User: What is the target?

Advisor: It is a regulatory protein, or possibly one domain of it, and the binder is an antibody Fv. The structures and effects described here all come from computation, not from experiment.

User: The target sequence is MKKNANPAATVAAWNSAYPAGTEVNYRSHRHATPKRTRTTTEAQVLGGHTAVVWLAGVSGCVALSHCEPA

The starting antibody is VH: EVQLVESGGGLVQPGGSLRLSCAASGFTFSDHNMNWVRQAPGKGLEWVSYIYKSGRFIYYADSVKGRFTISRDNAKNSLYLQMNSLRAEDTAVYYCARAGNSRDTILTMEHWGQGTLVTVSS VL: DIQLTQSPSSLSASVGDRVTITCQASQDVSYALNWYQQKPGKAPKLLIYDASRLHTGVPSRFSGSGSGTDFTFTISSLQPEDIATYYCQQVFSLRSLTFGGGTKVEIK

The two are predicted to dock like this:
Amino acid sequence: MKKNANPAATVAAWNSAYPAGTEVNYRSHRHATPKRTRTTTEAQVLGGHTAVVWLAGVSGCVALSHCEPA
Amino acid sequence: EVQLVESGGGLVQPGGSLRLSCAASGFTFSDHNMNWVRQAPGKGLEWVSYIYKSGRFIYYADSVKGRFTISRDNAKNSLYLQMNSLRAEDTAVYYCARAGNSRDTILTMEHWGQGTLVTVSS
Amino acid sequence: DIQLTQSPSSLSASVGDRVTITCQASQDVSYALNWYQQKPGKAPKLLIYDASRLHTGVPSRFSGSGSGTDFTFTISSLQPEDIATYYCQQVFSLRSLTFGGGTKVEIK
Repeated sequence: MKKNANPAATVAAWNSAYPAGTEVNYRSHRHATPKRTRTTTEAQVLGGHTAVVWLAGVSGCVALSHCEPA
Repeated sequence: EVQLVESGGGLVQPGGSLRLSCAASGFTFSDHNMNWVRQAPGKGLEWVSYIYKSGRFIYYADSVKGRFTISRDNAKNSLYLQMNSLRAEDTAVYYCARAGNSRDTILTMEHWGQGTLVTVSS
Repeated sequence: DIQLTQSPSSLSASVGDRVTITCQASQDVSYALNWYQQKPGKAPKLLIYDASRLHTGVPSRFSGSGSGTDFTFTISSLQPEDIATYYCQQVFSLRSLTFGGGTKVEIK
């Protein structure tokens, strides 16, 4: 999950556009079938370097880059 | 003790306006998303509007878009509904409802006020 | 807009009976479905969220199940104080937090 050159800016942009509860299409990897779900949190920076969010029905946090707002 | 108290209901003519208030106490108001839900006499519940805890995200039912405006003042622990261009079908008890503030409860309506009656009649 | 159809619209049952109410969504809402109880003359009360999770302080005779489009709410042993109207609500889409039409439960 190490894909954010500026994770704080990525999180700020996401949180200004999308509340917790936002519907997303989630892919665990580039070629995975998308899973239709929703965010359960705002985005945050994990470990100082990764923009992440939590999703309904998905264990653990996920990279924001894997979530496309619906 | 969590309390939500609606006020501002009353009798109004079609085309008129009312402003509803919901005073919150007993919890950190700014941590919770808020809703207005209405119930026409003898009818079911109808979701009206939603406002995010920061006040930045707002959603309306199609039946009220362009006529109703939800707002909140987190410094005053208050939620508002400005209702314009009122119609007979807006006659209902209006409830404010507080969401939970945990990951699993952000879209629930955990606590409800007692409601305030709005009657739109000539 | 996501529509919710509750069945039945009303029912009568005896104390101790198992009561089952269904809620059908017009679109897949995953597990994002809540159940509320409204007693006569009172504001609604949250019973169940995320289809099956019991809200704090709610008696264990209440339960919910289902996902996607088909949901069930059950009272395992109806009590006199359970006279109420019960509503499902979908919360999958922030653009419309739709309620079902309600199910009125009465005691025979």

Where is the site?

Advisor: Numbering sequentially along each chain, it centers on target residues Ala17 to Glu23 and Arg36 to Glu42, mostly strand and loop, along with Trp54. The starting design is the current lead.

User: Predicted gain, loss or no change from heavy-chain tyrosine 52 to arginine, light-chain aspartate 50 to tyrosine and light-chain leucine 94 to phenylalanine?

Advisor: In CDR-H2, Tyr52 rests on target Pro19 and hydrogen-bonds to Glu42 and the Ala20 backbone. Light-chain Asp50 forms a salt bridge with target Arg38, and light-chain Leu94 lies against target Gly21. The prediction is a large loss. No reliable pose emerges, perhaps because a ring contact and a charge pair go together.

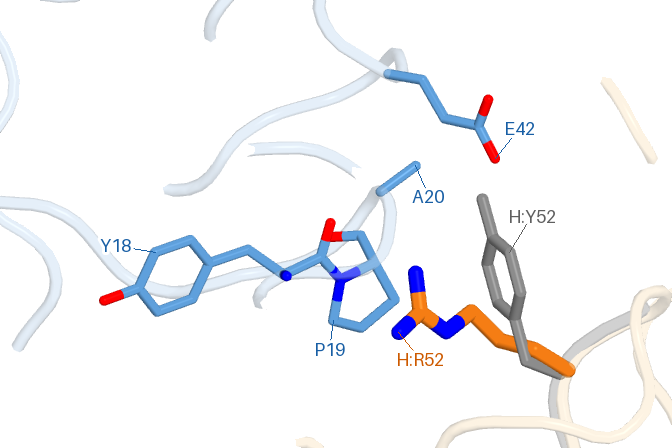
Heavy-chain tyrosine 52 to arginine on the lead's pose, old side chain gray and new orange, with target Pro19, Ala20 and Glu42 blue. Each close-up shows one of several predicted models, with close polar atoms joined by dashes; only those that persist from model to model count as bonds in the text.

User: Is predicted binding stronger or weaker with heavy-chain tyrosine 52 to leucine, phenylalanine 57 to valine and leucine 107 to aspartate?

Advisor: Beside Tyr52, Phe57 covers target Ala17, Tyr18 and Pro19, while Leu107 leans on target Arg38. Much weaker, with no dependable placement. Losing both rings probably outweighs any charge pairing aspartate offers.

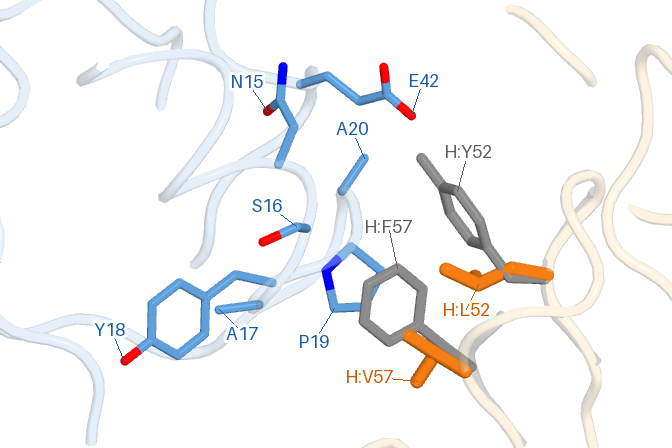
Heavy-chain tyrosine 52 to leucine and phenylalanine 57 to valine on the lead's pose, near target Ala17 to Ala20.

User: Tell me what heavy-chain arginine 103 to serine and isoleucine 106 to glutamine do to predicted affinity.

Advisor: In CDR-H3, Arg103 lies along target Thr40, Thr41 and Trp54, and Ile106 meets target Ala20 and Thr40. The mutations lower it sharply, leaving the pose uncertain. Serine's shortness and glutamine's polarity may both cost packing.

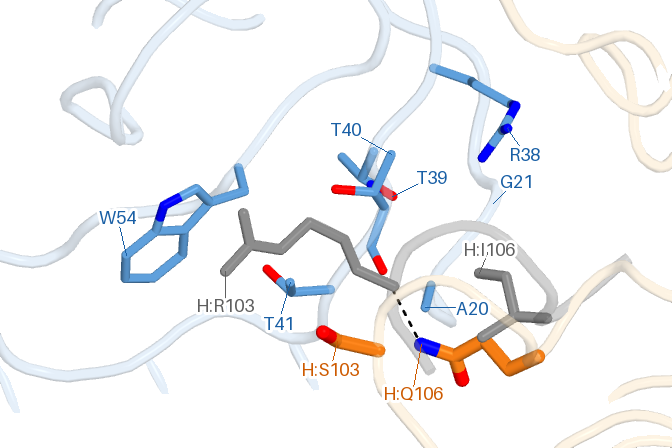
Heavy-chain arginine 103 to serine and isoleucine 106 to glutamine, near target Ala20, Thr40 and Trp54.

User: Gain, loss or no change from heavy-chain phenylalanine 57 to leucine and light-chain arginine 95 to tyrosine?

Advisor: Phe57 covers the target's Pro19 patch, and Arg95 grazes target Ala70. Essentially no change is predicted, so the lead stays. The pose differs, with Leu57 against target Asn15 and Glu42 and Tyr95 brushing target Gln44 and Val45. New contacts seem to offset the old.

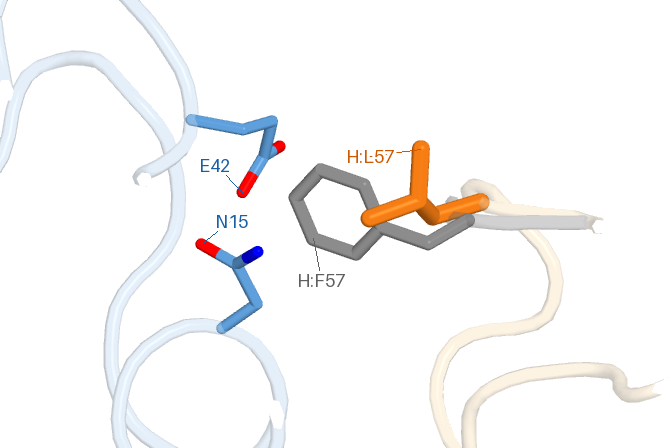
Heavy-chain phenylalanine 57 to leucine, the lead overlaid on the variant's pose, near target Asn15 and Glu42.

User: Stronger or weaker with heavy-chain tyrosine 52 to methionine and light-chain leucine 94 to aspartate?

Advisor: These residues sit over target Pro19 to Gly21. Predicted binding is weaker, without a settled pose. Methionine lacks tyrosine's hydroxyl, and aspartate may be unwelcome so near target Glu23.

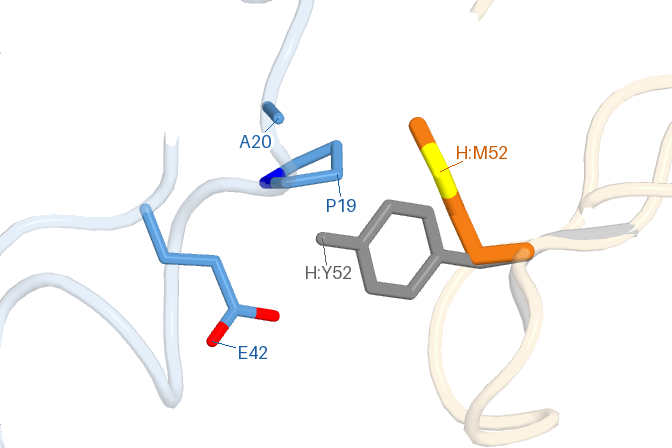
Heavy-chain tyrosine 52 to methionine on the lead's pose, near target Pro19, Ala20 and Glu42.

User: What do heavy-chain tyrosine 52 to phenylalanine and light-chain leucine 94 to valine do to affinity?

Advisor: Tyr52 supplies both packing and hydrogen bonds, and Leu94 touches target Gly21. Predicted affinity drops steeply, and placement is unreliable. The ring survives, which suggests the hydroxyl matters, though valine could share the blame.

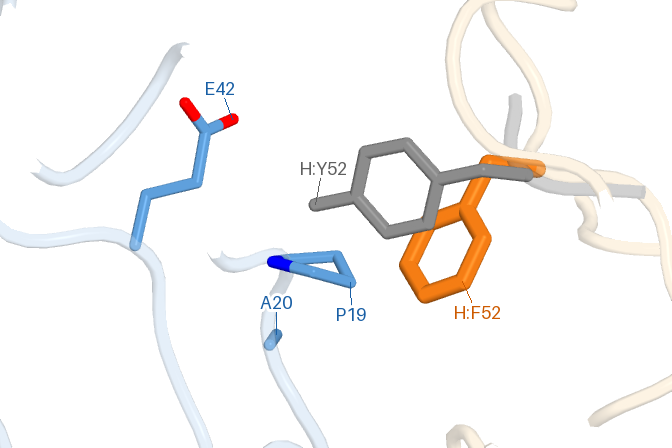
Heavy-chain tyrosine 52 to phenylalanine, near target Pro19, Ala20 and Glu42.

User: Gain, loss or no change from light-chain alanine 32 to valine and arginine 95 to threonine?

Advisor: They skim target Arg38 and Ala70, respectively. A loss is predicted, with an unresolved pose. Such faint contacts don't explain it.

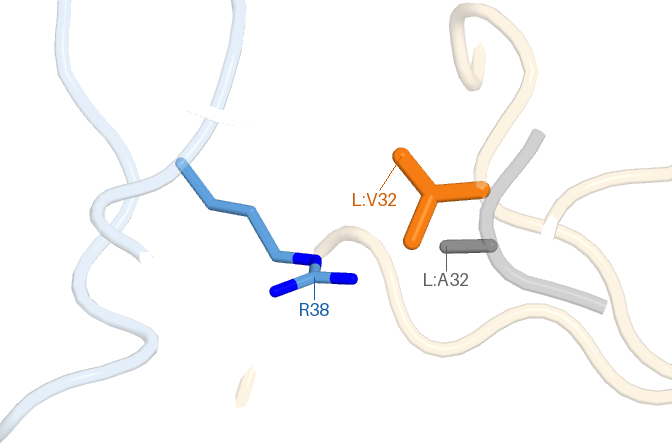
Light-chain alanine 32 to valine, beside target Arg38.

User: Stronger or weaker with heavy-chain lysine 53 to phenylalanine and arginine 103 to phenylalanine?

Advisor: Lys53 just reaches target Glu42, and Arg103 spans the target's threonines and Trp54. Much weaker, as modelled, with no trustworthy pose. A rigid ring may not follow that surface as arginine does.

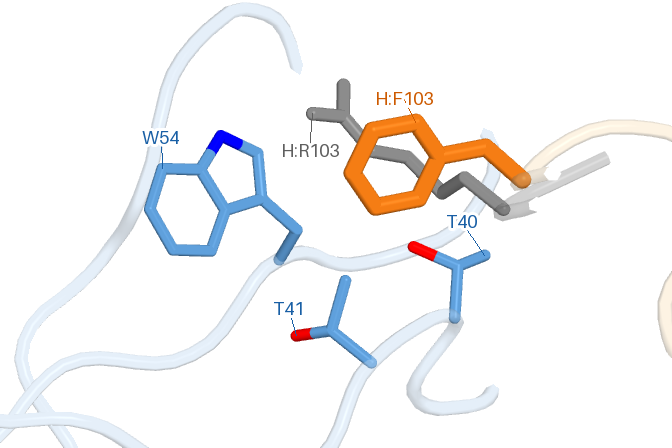
Heavy-chain arginine 103 to phenylalanine on the lead's pose, near target Thr40, Thr41 and Trp54.

User: Tell me how heavy-chain isoleucine 106 to tyrosine and leucine 107 to tryptophan affect affinity.

Advisor: This pair sits against target Ala20, Thr40 and Arg38. Computed affinity falls heavily, and docking becomes uncertain. Two large rings probably crowd the space.

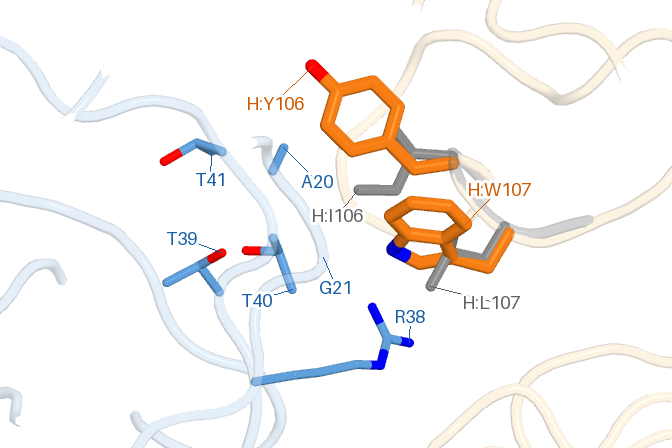
Heavy-chain isoleucine 106 to tyrosine and leucine 107 to tryptophan on the lead's pose, near target Ala20, Arg38 and Thr40.

User: Gain, loss or no change from light-chain glutamine 27 to asparagine and alanine 32 to leucine?

Advisor: In CDR-L1, Gln27 brushes target Arg36, and Ala32 brushes target Arg38. A predicted loss. Without a reliable pose, neither mutation can be singled out.

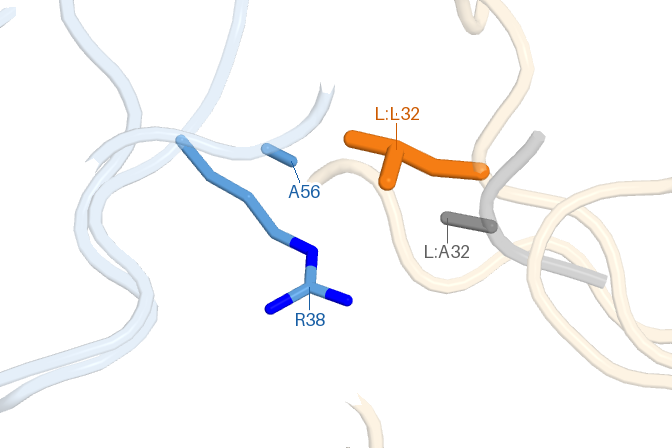
Light-chain alanine 32 to leucine, near target Arg38 and Ala56.

User: Stronger or weaker with heavy-chain tyrosine 52 to tryptophan, heavy-chain arginine 103 to histidine and light-chain aspartate 50 to tyrosine?

Advisor: These engage target Pro19, Trp54 and Arg38, respectively, among others. Expected binding is much weaker and the pose doubtful, plausibly because three separate footholds change at once.

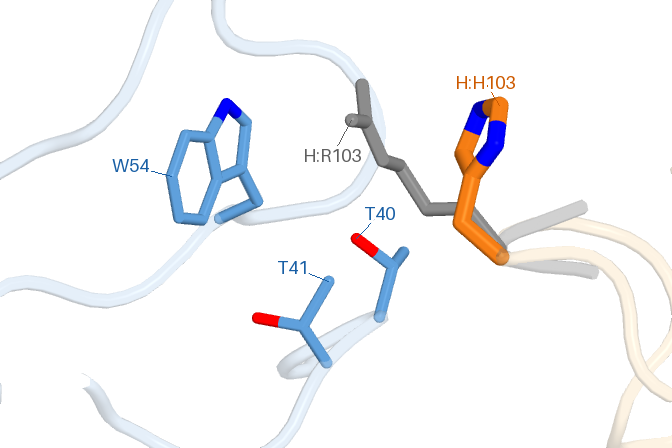
Heavy-chain arginine 103 to histidine on the lead's pose, near target Thr40, Thr41 and Trp54.

User: What do heavy-chain phenylalanine 57 to tyrosine and light-chain phenylalanine 92 to tryptophan do to affinity?

Advisor: Phe57 lies on target Ala17 to Pro19, and Phe92, in CDR-L3, on target Glu23, Arg36 and Thr37. They lower predicted affinity, and no firm pose results. Either site may lack room for a larger side chain.

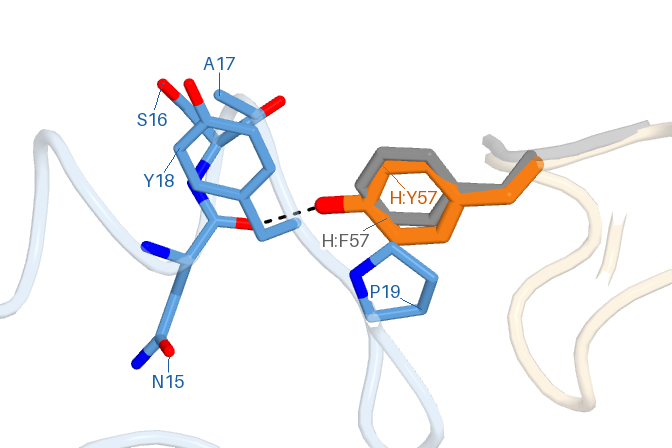
Heavy-chain phenylalanine 57 to tyrosine, near target Ala17, Tyr18 and Pro19.

User: Gain, loss or no change from heavy-chain tyrosine 52 to phenylalanine and light-chain phenylalanine 92 to aspartate?

Advisor: Tyr52 bonds to target Ala20 and Glu42, and Phe92 covers target Glu23 and its neighbors. A large predicted loss, with placement unclear. The hydroxyl goes again, and aspartate may repel Glu23.

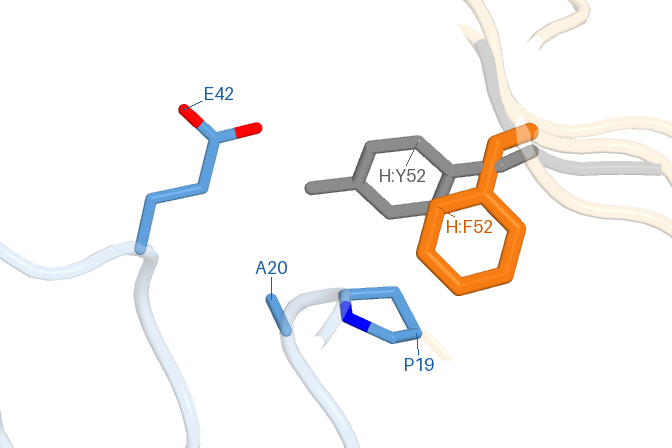
Heavy-chain tyrosine 52 to phenylalanine on the lead's pose, near target Pro19, Ala20 and Glu42.

User: Stronger or weaker with heavy-chain arginine 103 to histidine and light-chain leucine 94 to isoleucine?

Advisor: Arg103 reaches target Trp54, and Leu94 meets target Gly21. Weaker, by prediction, and without a convincing pose. Histidine may be too short to replace arginine's packing.

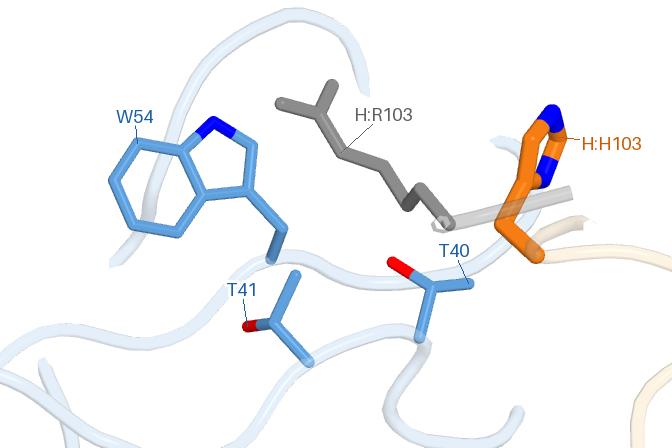
Heavy-chain arginine 103 to histidine, near target Thr40, Thr41 and Trp54.

User: Tell me what heavy-chain aspartate 31 to serine, light-chain valine 91 to aspartate and light-chain leucine 94 to asparagine do to affinity.

Advisor: Asp31 has no lasting contact, Val91 grazes target Arg38, and Leu94 rests on target Gly21. They raise predicted affinity greatly, and this variant becomes the current lead.

Light-chain Asp91 forms a salt bridge and a backbone hydrogen bond with target Arg38, while light-chain Asp50 loses its bridge. Light-chain Asn94 still packs on target Gly21 and bonds to its backbone through both side chain and main chain. Glycine leaves its backbone accessible, which likely suits a neutral amide. Light-chain Ser93 also gains contact with target Glu23, and light-chain Arg95 bonds to the target's Ala70 backbone. Heavy-chain Ser31 makes no lasting contact. CDR-L3 probably drives the gain, though no mutation is isolated.

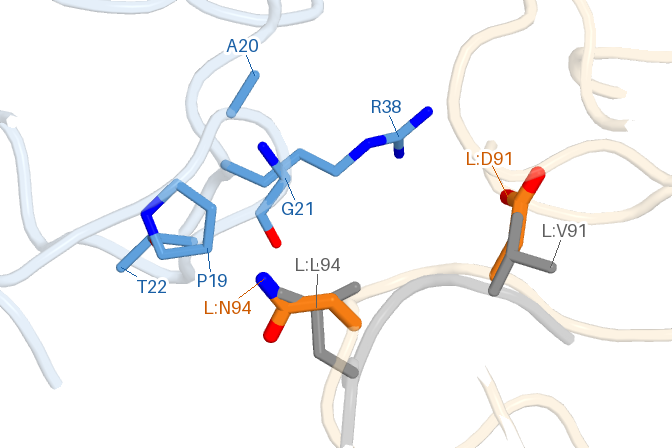
Light-chain valine 91 to aspartate and leucine 94 to asparagine, near target Gly21 and Arg38.

User: Gain, loss or no change from heavy-chain arginine 56 to tyrosine and leucine 107 to tyrosine?

Advisor: Arg56 skims target Asn15 and Ser16, and Leu107 presses on target Arg38. A large predicted loss against the current lead, with no secure pose. A ring at 107 may crowd Arg38.

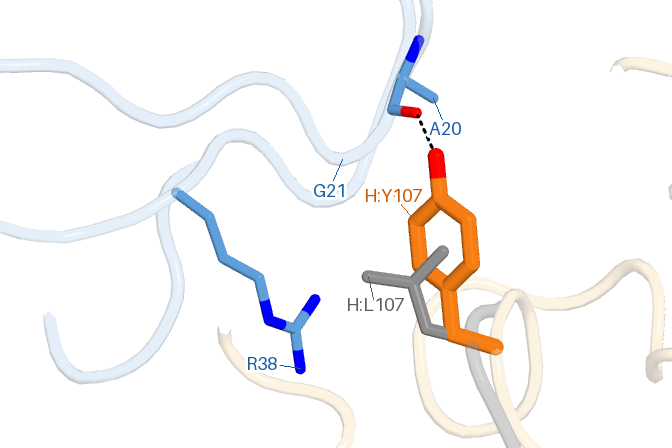
Heavy-chain leucine 107 to tyrosine, near target Ala20, Gly21 and Arg38.

User: Stronger or weaker with heavy-chain isoleucine 58 to threonine and light-chain arginine 53 to lysine?

Advisor: Neither residue consistently touches the target. Predicted binding is stronger, so both mutations carry forward. The replacements don't engage it either, and light-chain Asp91 loses its salt bridge, so the contacts leave this gain unexplained.

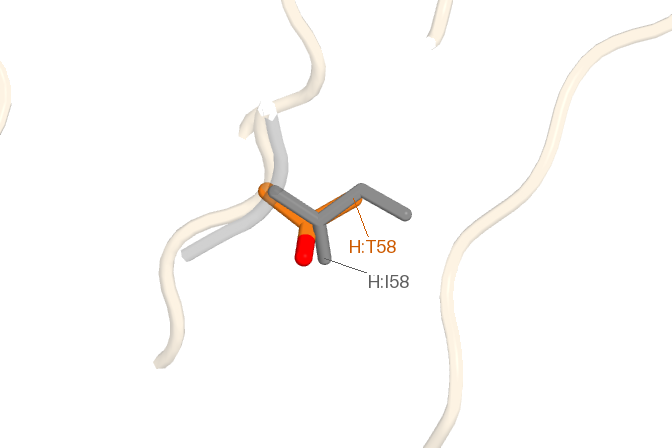
Heavy-chain isoleucine 58 to threonine, with no target residue close enough to draw.

User: What do heavy-chain histidine 32 to tyrosine and light-chain alanine 32 to leucine do to affinity?

Advisor: His32 has no regular contact, and Ala32 only grazes target Arg38. They raise predicted affinity, and both are kept. Light-chain Leu32 packs against target Arg38 and Ala56, light-chain Tyr31 meets target Gly57 and bonds to its backbone, and the light-chain Asp91 salt bridge returns. Heavy-chain Tyr32 stays clear. Leucine may steady Arg38, but it appeared earlier in a losing variant, so any benefit seems to depend on the accompanying mutations.

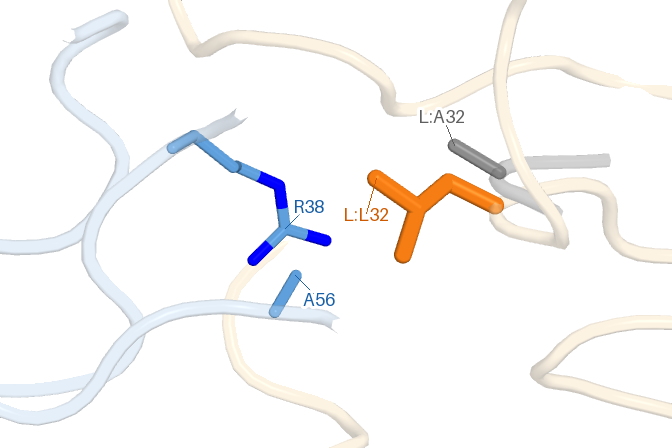
Light-chain alanine 32 to leucine, near target Arg38 and Ala56.

User: Which design is best overall?

Advisor: That last variant, with a confidently modelled interface and far stronger predicted binding than the start. Its sequence is VH: EVQLVESGGGLVQPGGSLRLSCAASGFTFSSYNMNWVRQAPGKGLEWVSYIYKSGRFTYYADSVKGRFTISRDNAKNSLYLQMNSLRAEDTAVYYCARAGNSRDTILTMEHWGQGTLVTVSS VL: DIQLTQSPSSLSASVGDRVTITCQASQDVSYLLNWYQQKPGKAPKLLIYDASKLHTGVPSRFSGSGSGTDFTFTISSLQPEDIATYYCQQDFSNRSLTFGGGTKVEIK

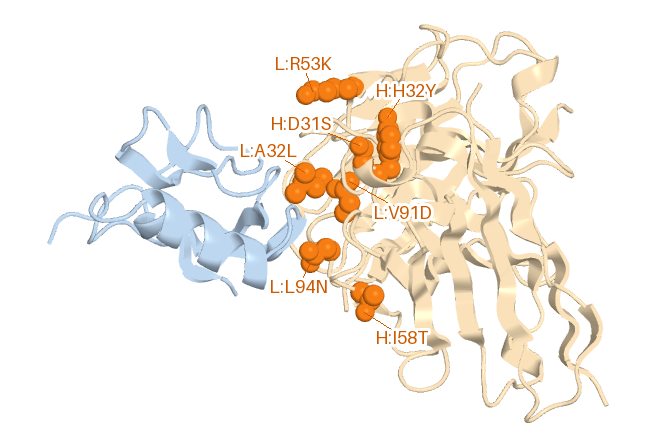
The final complex, target pale blue and binder pale orange, with side chains that differ from the start as orange spheres.

User: What does this target want from a binder?

Advisor: On the heavy chain, the predictions favor Tyr52, with its ring on target Pro19 and its hydroxyl bonding to Ala20 and Glu42, and Phe57 alongside. They favor a long Arg103 over target Thr40, Thr41 and Trp54, with aliphatic Ile106 and Leu107 beside it.

On the light chain, they favor acidic Asp91 and nonpolar Leu32 around target Arg38, aromatic Phe92 across target Glu23, Arg36 and Thr37, and an amide, Asn94, at the target's Gly21 backbone.

They disfavor replacing heavy-chain Tyr52 or Arg103, putting rings at heavy-chain 106 or 107, and placing aspartate at light-chain 92 or 94. Every variant combines mutations, so these preferences remain inferences.